# Fitting an antibody Fv to an antitoxin's helices and loops

This site mixes leucines, which are best shielded from water, with charged side chains, glutamines and loop backbone, which need polar partners once water is excluded. A binder has to satisfy both at once. The target is an antitoxin Xre/MbcA/ParS-like toxin-binding domain-containing protein from Enterobacterales.

Target sequence: MSGVGSLNREDVHQLATQLFEGNESAAQKWCHEPNRALRWQPPEELMGSESGIQTVIALITRLEQGVYS

Starting Fv: VH: QVQLVQSGAEVKKPGSSVKVSCKASGGKSSSSSTSWVRQAPGQGLEYLGYILFVIGWTNYNEKFKGRVTITADKSTSTAYMELSSLRSEDTAVYYCARFRSRYRNSPENTYVWGQGTMVTVSS VL: DVVMTQSPLSLPVTLGQPASISCRSSQSDPPEDDDIVLNWFQQRPGQSPRRLIYKTSPDSSGVPDRFSGSGSGTDFTLKISRVEAEDVGVYYCMQAQFLSYTFGQGTKLEIK

This is the structural model for those sequences.
């Protein structure tokens, strides 16, 4: 299934900023921190490919659903 | 306590289109997405697509690609679903659903469903 | 495209007895465990659906603890330890993965 337009790094940054309720600094920090859900890679490390970007966006979506592990 | 309130029932002729609205009320809720699901009489749930509010990105079920358009107005917390080239098999109740957009303070169920909008397509 | 297949499609159960509903994903190479978000929804007659299970746990308050989810990979199960009259309705699994959402066909639970 494809959406309207391609997903890119800016889309991840915008979604992460929303995750932190508008706090861009916290969102940027989160993007550069190792993340257990990403096999301890930072989200930034995955954003060199469309599939990596989709993986990060899926993670953001799960976090917004209120799941903390 | 967020509520999703949908526009009222519609009766449409084949070949026309319908646009259903879904407005969040009762809180400071800006969800990251709004999903649309339909249910024909006596049938199961069928996913239409969703929109990610902050970036306006949409994803559609391939079955409906080309006929469905989902949009949103972040300033009013309202999502819209438009289905074109209506046929009798599009007769269904159309639901919207949203997540609450709160990291660290959203520990429980955030899937809220609208009340449904009956769309009847008949000659 | 992922297809979610439920069984059984019709489930008559005696009050107080357990019930079990299966959901199978067509995903041939399932992602790592943390990437799969499976939901179970309940739709009582004449009502909008509600979420029962997010991943494997009952959703927030208002969902009885007699509901539980289990499973991994491509096979998932919803269990009701003791069916009550209020449990009548249709149960759907839904896979939320890679920004794609797919429902199973539904399982109609009825009291014998």

Every structure and every effect on binding here is computed, not measured. Numbering is sequential along each chain and follows no antibody scheme. Binder residues carry VH or VL, and all others belong to the target. Each candidate is built on, and compared with, the template, the best design so far.

At the start, CDR-H2 lies against the target's N-terminal loop and the helix around Leu15. CDR-H3 reaches Leu19, Phe20, Leu63 and Gln65, while CDR-L1 pairs acidic side chains with Arg39 and Arg62.

## The Arg39 loop and the Leu15 helix

VL Glu32→Gln is predicted to be harmless, with no real gain either. The glutamate forms a salt bridge with target Arg39, whereas the neutral amide only grazes it. That charge pair appears to contribute little, and the template stays as it is.

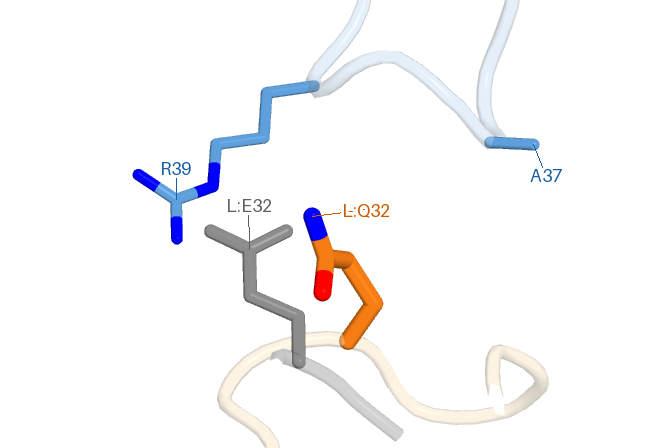
VL Glu32→Gln beside target Ala37 and Arg39, with the old side chain gray, the new one orange and target residues blue. In every panel, a dashed line is a polar contact in that particular model; the discussion ignores those that don't recur across predictions.

Together, VH Ile55→Tyr and VH Phe99→Tyr are predicted to be harmful. In the template, the isoleucine rests on target Asp11, Gln14 and Leu15, and the phenylalanine on Gln65. The candidate cannot be placed reliably on the target. A bulky ring at VH 55 may crowd the helix, but the substitutions are not tested separately.

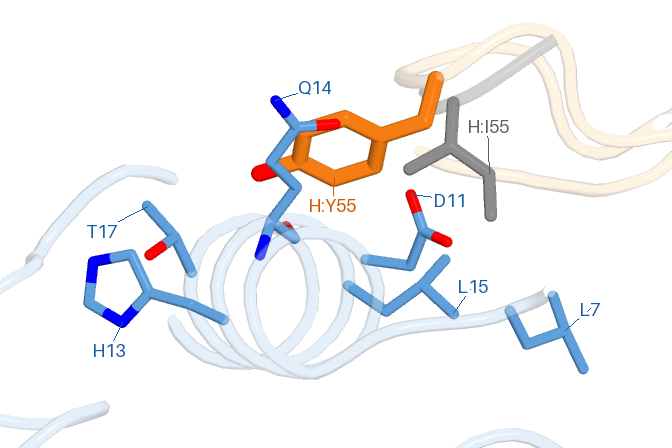
VH Ile55→Tyr, laid onto the template's pose, near target Asp11, Gln14 and Leu15.

A candidate combining VH Ile55→Tyr, VH Phe99→Tyr and VH Arg100→Ser is also predicted to be harmful. The arginine only brushes target Glu64 in the template. Shortening it does not rescue the tyrosine pair, and the binding geometry remains uncertain.

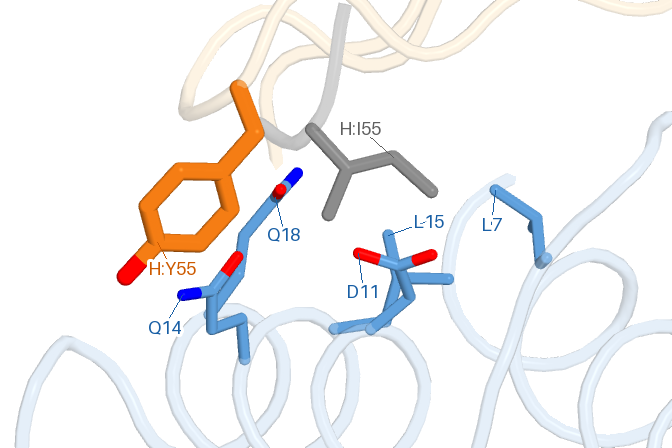
VH Ile55→Tyr with target Leu7, Asp11, Gln14, Leu15 and Gln18.

The combination of VH Ser31→Gln, VH Val54→Tyr and VH Tyr103→Ile is predicted to be harmful. The serine hardly reaches target Gln18, but the valine sits against Gln14, Leu15 and Gln18, and the original tyrosine covers Leu19, Phe20 and Leu63. Disturbed packing is a plausible cause, though no dependable pose emerges to confirm it.

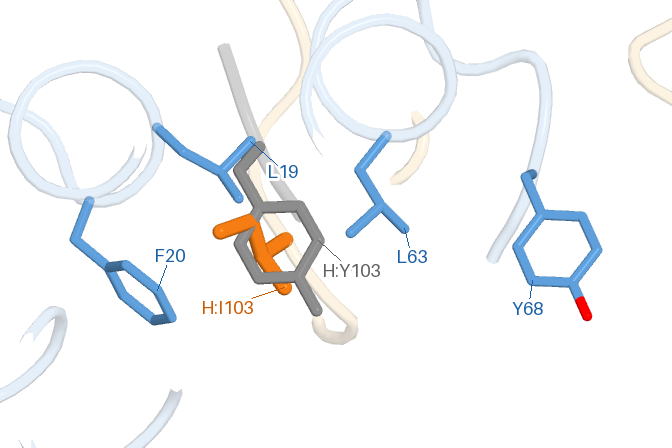
VH Tyr103→Ile among target Leu19, Phe20, Leu63 and Tyr68.

On its own, VH Val54→Ile is predicted to be helpful. The pose shifts, and the isoleucine keeps target Leu15 and Gln18 while giving up Gln14. A slightly longer branched side chain may sit better on this helix, although the gain could also come from the wider rearrangement. This candidate becomes the template.

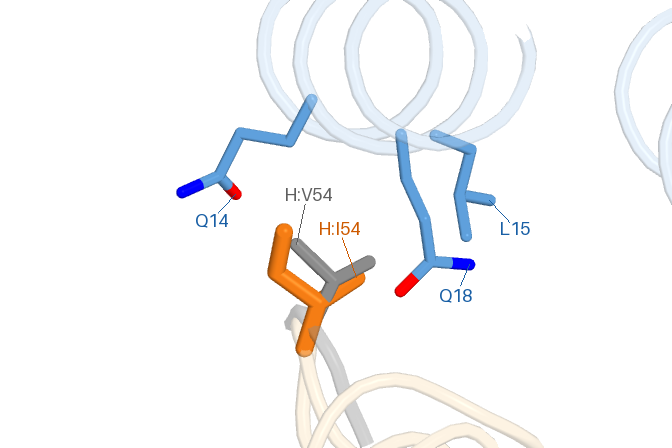
VH Val54→Ile against target Gln14, Leu15 and Gln18.

## The N-terminal loop and the Glu64–Gln65 patch

VH Thr58→Ala, VH Arg104→Gln and VL Glu32→Pro are predicted to be helpful as a set. The threonine only skims target Gly3 and Val4, whereas the alanine makes a backbone-to-backbone hydrogen bond with Val4, perhaps because a smaller side chain lets the chains approach.

In the template's shifted pose, VH Arg104 scarcely meets target Glu21 and VL Glu32 has no lasting partner. Neither replacement holds a stable contact, but VH Arg102 regains a salt bridge to Glu21. The credit cannot be divided, and all three substitutions enter the template.

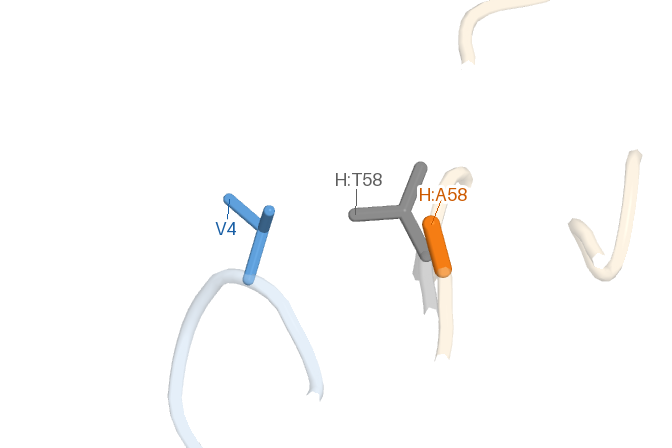
VH Thr58→Ala next to target Val4.

VH Trp57→Gln is predicted to be very harmful. The tryptophan lies against target Gly3 and Leu7 and hydrogen-bonds to the Gly5 backbone. Glutamine can also donate a hydrogen bond, but it lacks the broad flat ring, which may be why the candidate has no reliable placement.

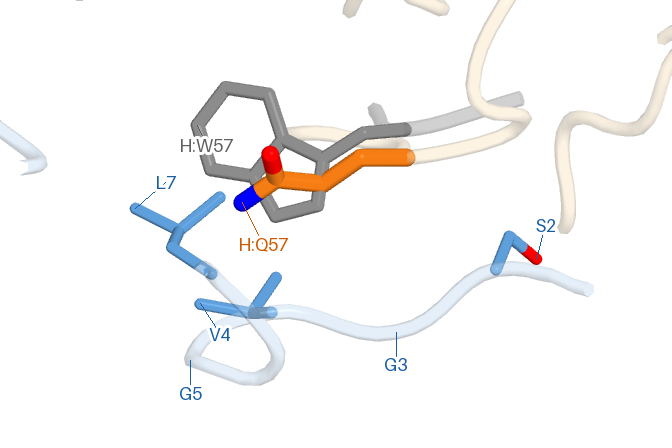
VH Trp57→Gln along target Ser2, Gly3, Val4, Gly5 and Leu7.

Pairing VH Phe99→Tyr with VL Val37→Phe is predicted to be helpful. The tyrosine keeps the ring's packing against target Glu64 and Gln65 and adds a hydrogen bond to Glu64, a natural partner for a hydroxyl. The new VL phenylalanine covers Gln65 as well as the Arg62 that valine reached.

These gains seem to outweigh the loss of VH Ser32's contact with Glu64 and VH Arg102's salt bridge to Glu21. Both substitutions are carried forward, their separate shares unknown. The result also casts suspicion on VH Tyr55 in the earlier tyrosine pair, although the template has since changed.

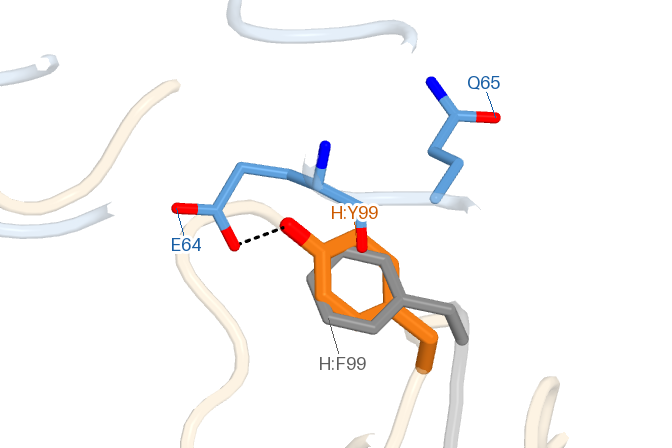
VH Phe99→Tyr facing target Glu64 and Gln65.

With VH Ile54→Asn and VH Trp57→Gln, the change is predicted to be severely harmful. Amides replace both the isoleucine on target Leu15 and Gln18 and the tryptophan on Leu7 and Gly5, and no trustworthy pose results. The tryptophan substitution is already damaging alone, so the asparagine's part is unclear.

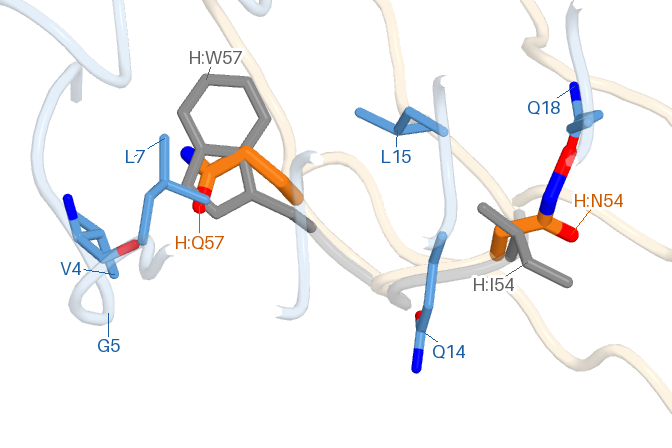
VH Trp57→Gln and VH Ile54→Asn near target Gly5, Leu7, Leu15 and Gln18.

VH Trp57→Tyr is predicted to be harmful. Tyrosine still meets target Leu7 but drops the hydrogen bond to the Gly5 backbone. Elsewhere, VH Ile54 leaves Leu15, VH Tyr60 leaves Val4, and VH Tyr99 loses its bond to Glu64. The penalty is smaller than with glutamine, suggesting that another aromatic ring does part of the indole's job.

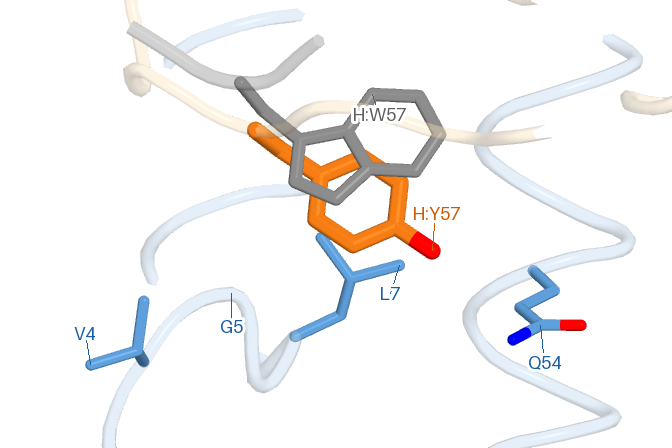
VH Trp57→Tyr with target Val4, Gly5, Leu7 and Gln54.

## Around the C-terminal helix

VH Ser30→Asn is predicted to be harmless, leaving the design about level. The serine has no persistent contact, and the asparagine only brushes target Gln18, Glu64 and Ser69. VL Arg51 trades its hydrogen bond to the Gln65 backbone for one to the side chain, while VL Tyr101 loses its own bond to Gln65. The template is unchanged.

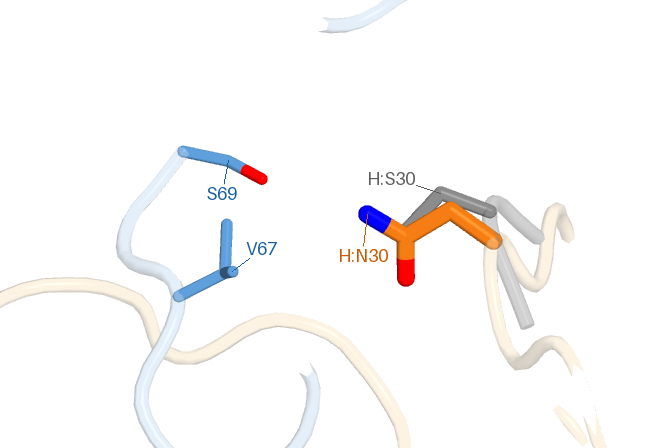
VH Ser30→Asn near target Val67 and Ser69.

Substituting VL Ala96→Tyr is predicted to be harmless but of no clear benefit. The ring rests on target Arg62 and Gln65, which alanine hardly reaches, and VL Asn39 gains a hydrogen bond to Gln65. However, VH Tyr99 loses its bond to Glu64, and VL Asp34 its packing and salt bridge with Arg36. The changes may cancel, and the substitution is not kept.

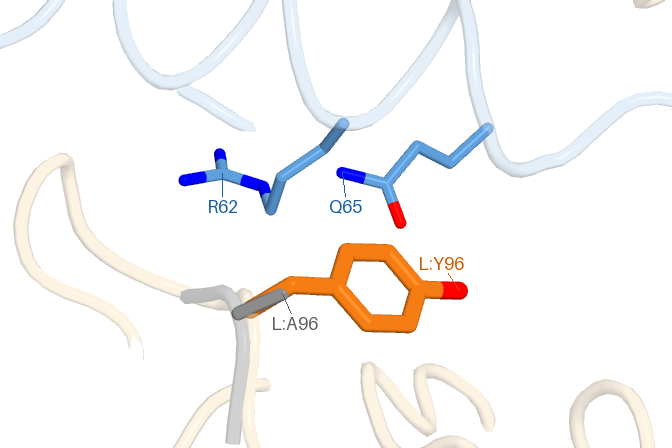
VL Ala96→Tyr beside target Arg62 and Gln65.

VH Leu52→Gln is predicted to be strongly harmful. The leucine touches target Leu15 and Thr61, while the glutamine keeps Leu15 and hydrogen-bonds to Thr61 and Glu64. Contacts also appear at target Met1 and Ala37, but VH Trp57 loses its bond to Gly5, VH Tyr60 leaves Val4, and VL Gln97 stops packing against Arg62. The new polar bonds probably fail to repay these losses and the cost of stripping water from an amide.

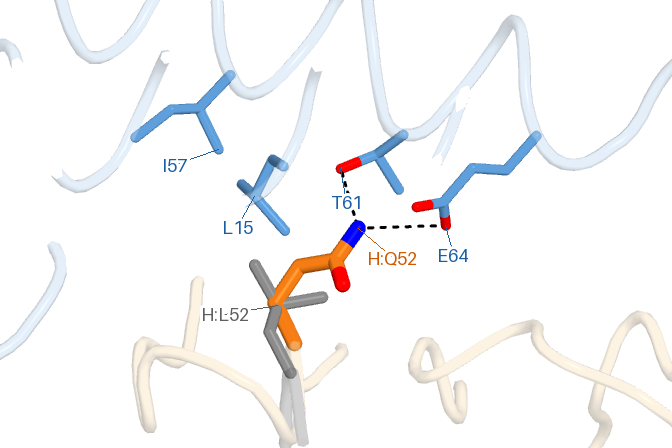
VH Leu52→Gln among target Leu15, Ile57, Thr61 and Glu64.

Taken together, VH Leu52→Gly, VH Trp57→Phe and VL Gln97→Asp are predicted to be very harmful. Glycine gives up target Leu15 and Thr61 and just grazes Gln18. Phenylalanine keeps Leu7 but has no side-chain donor for Gly5. Aspartate forms a salt bridge with Arg62 in place of glutamine's packing and backbone hydrogen bond.

The pose shifts, adding contacts at target Gln18, Phe20 and Glu21 while VH Ile54 leaves Leu15, VH Tyr60 leaves Val4 and VL Leu99 leaves Gln54. Lost nonpolar packing is a likely cause, with no single substitution isolated.

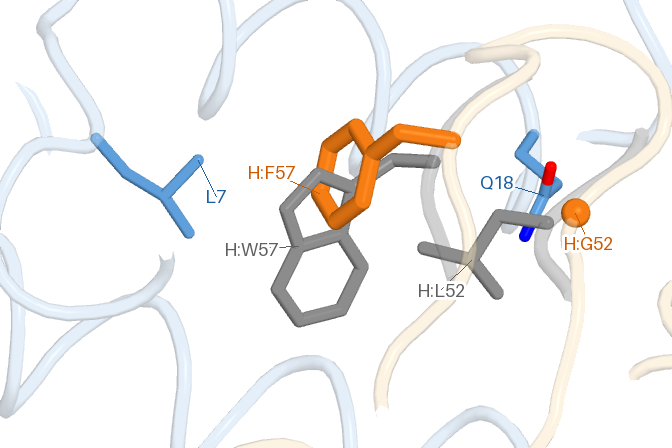
VH Trp57→Phe and VH Leu52→Gly near target Leu7 and Gln18, with the old binder laid onto the new pose.

The pair VH Ile54→Phe and VL Phe98→Leu is predicted to be highly harmful. The new VH ring keeps target Gln18 but loses Leu15, and the VL leucine swaps a faint contact with Ala58 for packing against Gln54. VH Ser32 gains a backbone hydrogen bond to Glu64, but VH Leu52 comes off Leu15 and Thr61, and VL Asp34 off Arg36. A ring may be too bulky at VH 54, though both aromatics tried there come with other substitutions.

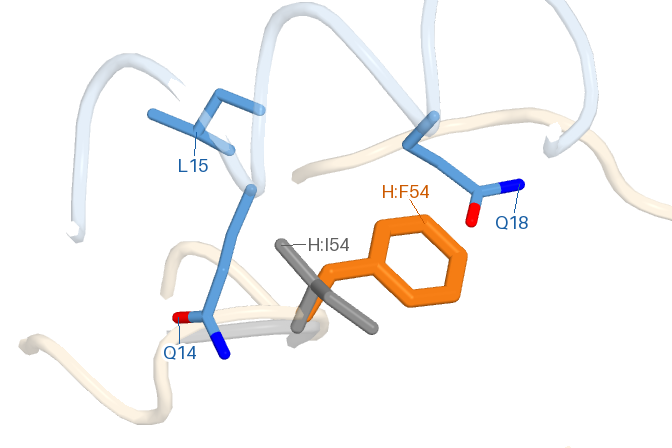
VH Ile54→Phe against target Gln14, Leu15 and Gln18.

VL Ala96→Leu is predicted to be helpful. Where alanine only skims target Arg62 and Gln65, leucine settles on Ala58 and Thr61 and makes a backbone hydrogen bond to Arg62. VL Asp29 gains a salt bridge to Arg62, VL Phe37 reaches Leu63, and VL Tyr101 packs against Gln65.

In exchange, VH Leu52 leaves Thr61, VL Asp35 leaves Ala37, and VH Tyr99 loses its bond to Glu64. Leucine seems to fit a nonpolar patch that tyrosine at this position misses, and it joins the template.

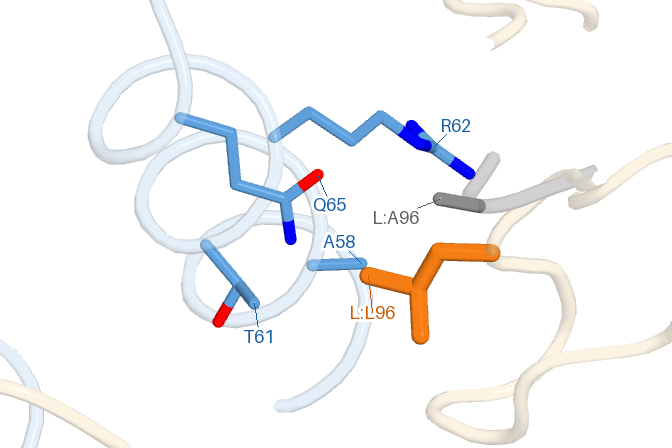
VL Ala96→Leu with target Ala58, Thr61, Arg62 and Gln65.

## CDR-H2 and the target's N-terminal region

VH Trp57→Ser is predicted to be severely harmful. In this template, the tryptophan covers target Gly3 and Leu7 and hydrogen-bonds to the backbone of Val4 and Gly5. Serine is presumably too small to span that stretch, and the candidate's position on the target is unresolved.

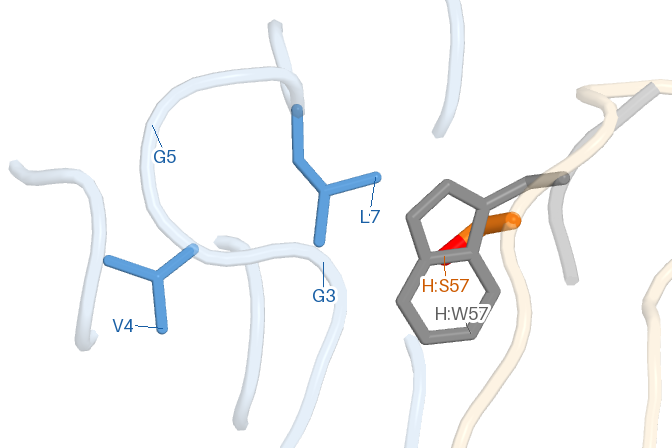
VH Trp57→Ser beside target Gly3, Val4, Gly5 and Leu7.

Combining VH Ile55→Asn with VH Ala58→Leu is predicted to be very harmful. The isoleucine lies across target Asp11, Gln14 and Leu15, and the alanine's backbone pairs with that of Val4. Asparagine may weaken the packing, or leucine may obstruct the pairing. Without a credible pose, the contacts cannot say which.

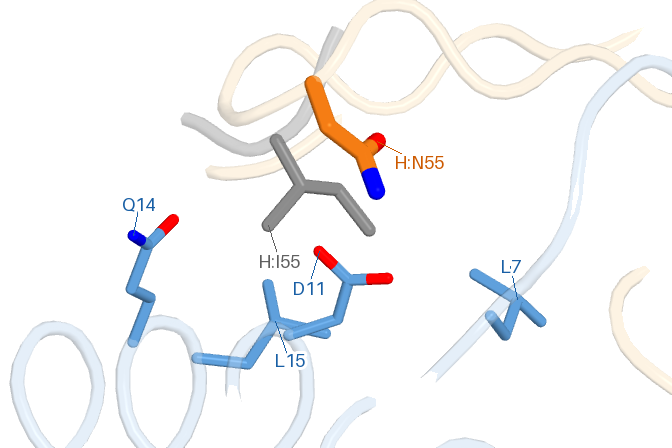
VH Ile55→Asn near target Leu7, Asp11, Gln14 and Leu15.

## The whole interface

The best design is the template that takes in VL Ala96→Leu. It also carries VH Val54→Ile, VH Thr58→Ala, VH Phe99→Tyr, VH Arg104→Gln, VL Glu32→Pro and VL Val37→Phe. It is predicted to be far better than the starting Fv, with a confidently modelled interface.

Best design: VH: QVQLVQSGAEVKKPGSSVKVSCKASGGKSSSSSTSWVRQAPGQGLEYLGYILFIIGWANYNEKFKGRVTITADKSTSTAYMELSSLRSEDTAVYYCARYRSRYQNSPENTYVWGQGTMVTVSS VL: DVVMTQSPLSLPVTLGQPASISCRSSQSDPPPDDDIFLNWFQQRPGQSPRRLIYKTSPDSSGVPDRFSGSGSGTDFTLKISRVEAEDVGVYYCMQLQFLSYTFGQGTKLEIK

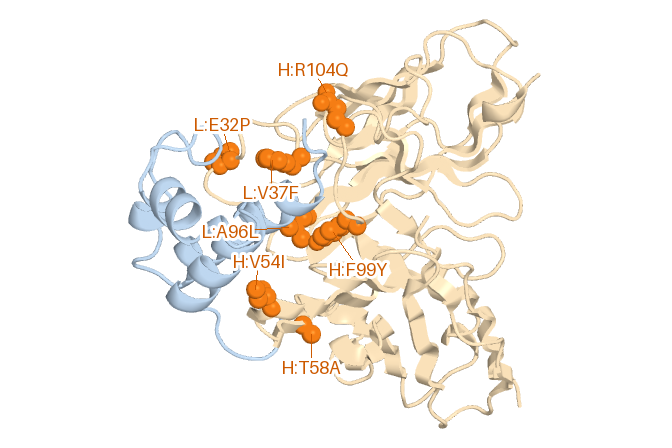
The whole final complex, with the target pale blue, the binder pale orange and side chains that differ from the start as orange spheres.

On the N-terminal side of the target, the predictions favor a largely nonpolar CDR-H2. The clearest preference is tryptophan at VH 57, which both covers Gly3 and Leu7 and hydrogen-bonds to the loop backbone. Around target Leu15 they favor medium-sized aliphatic side chains: VH Leu52, VH Ile54 and, on less direct evidence, VH Ile55. A small residue at VH 58 accompanies backbone pairing with Val4.

On the C-terminal helix, they favor leucine at VL 96 against Ala58 and Thr61. They also favor, as a pair, VL Phe37 on Leu59, Arg62 and Leu63 and VH Tyr99 on Glu64 and Gln65, although the tyrosine's hydrogen bond does not persist. Polar partners surround this packing, including VL Asp29 for Arg62 and VL Arg51 and VL Tyr101 for Gln65.

The predictions argue against replacing VH Trp57, putting a polar side chain at VH 52 and, more tentatively, placing rings or amides at VH 54 or VH 55. They do not favor a new hydrogen bond or salt bridge that comes at the expense of CDR-H2's fit to Leu15 and the N-terminal loop.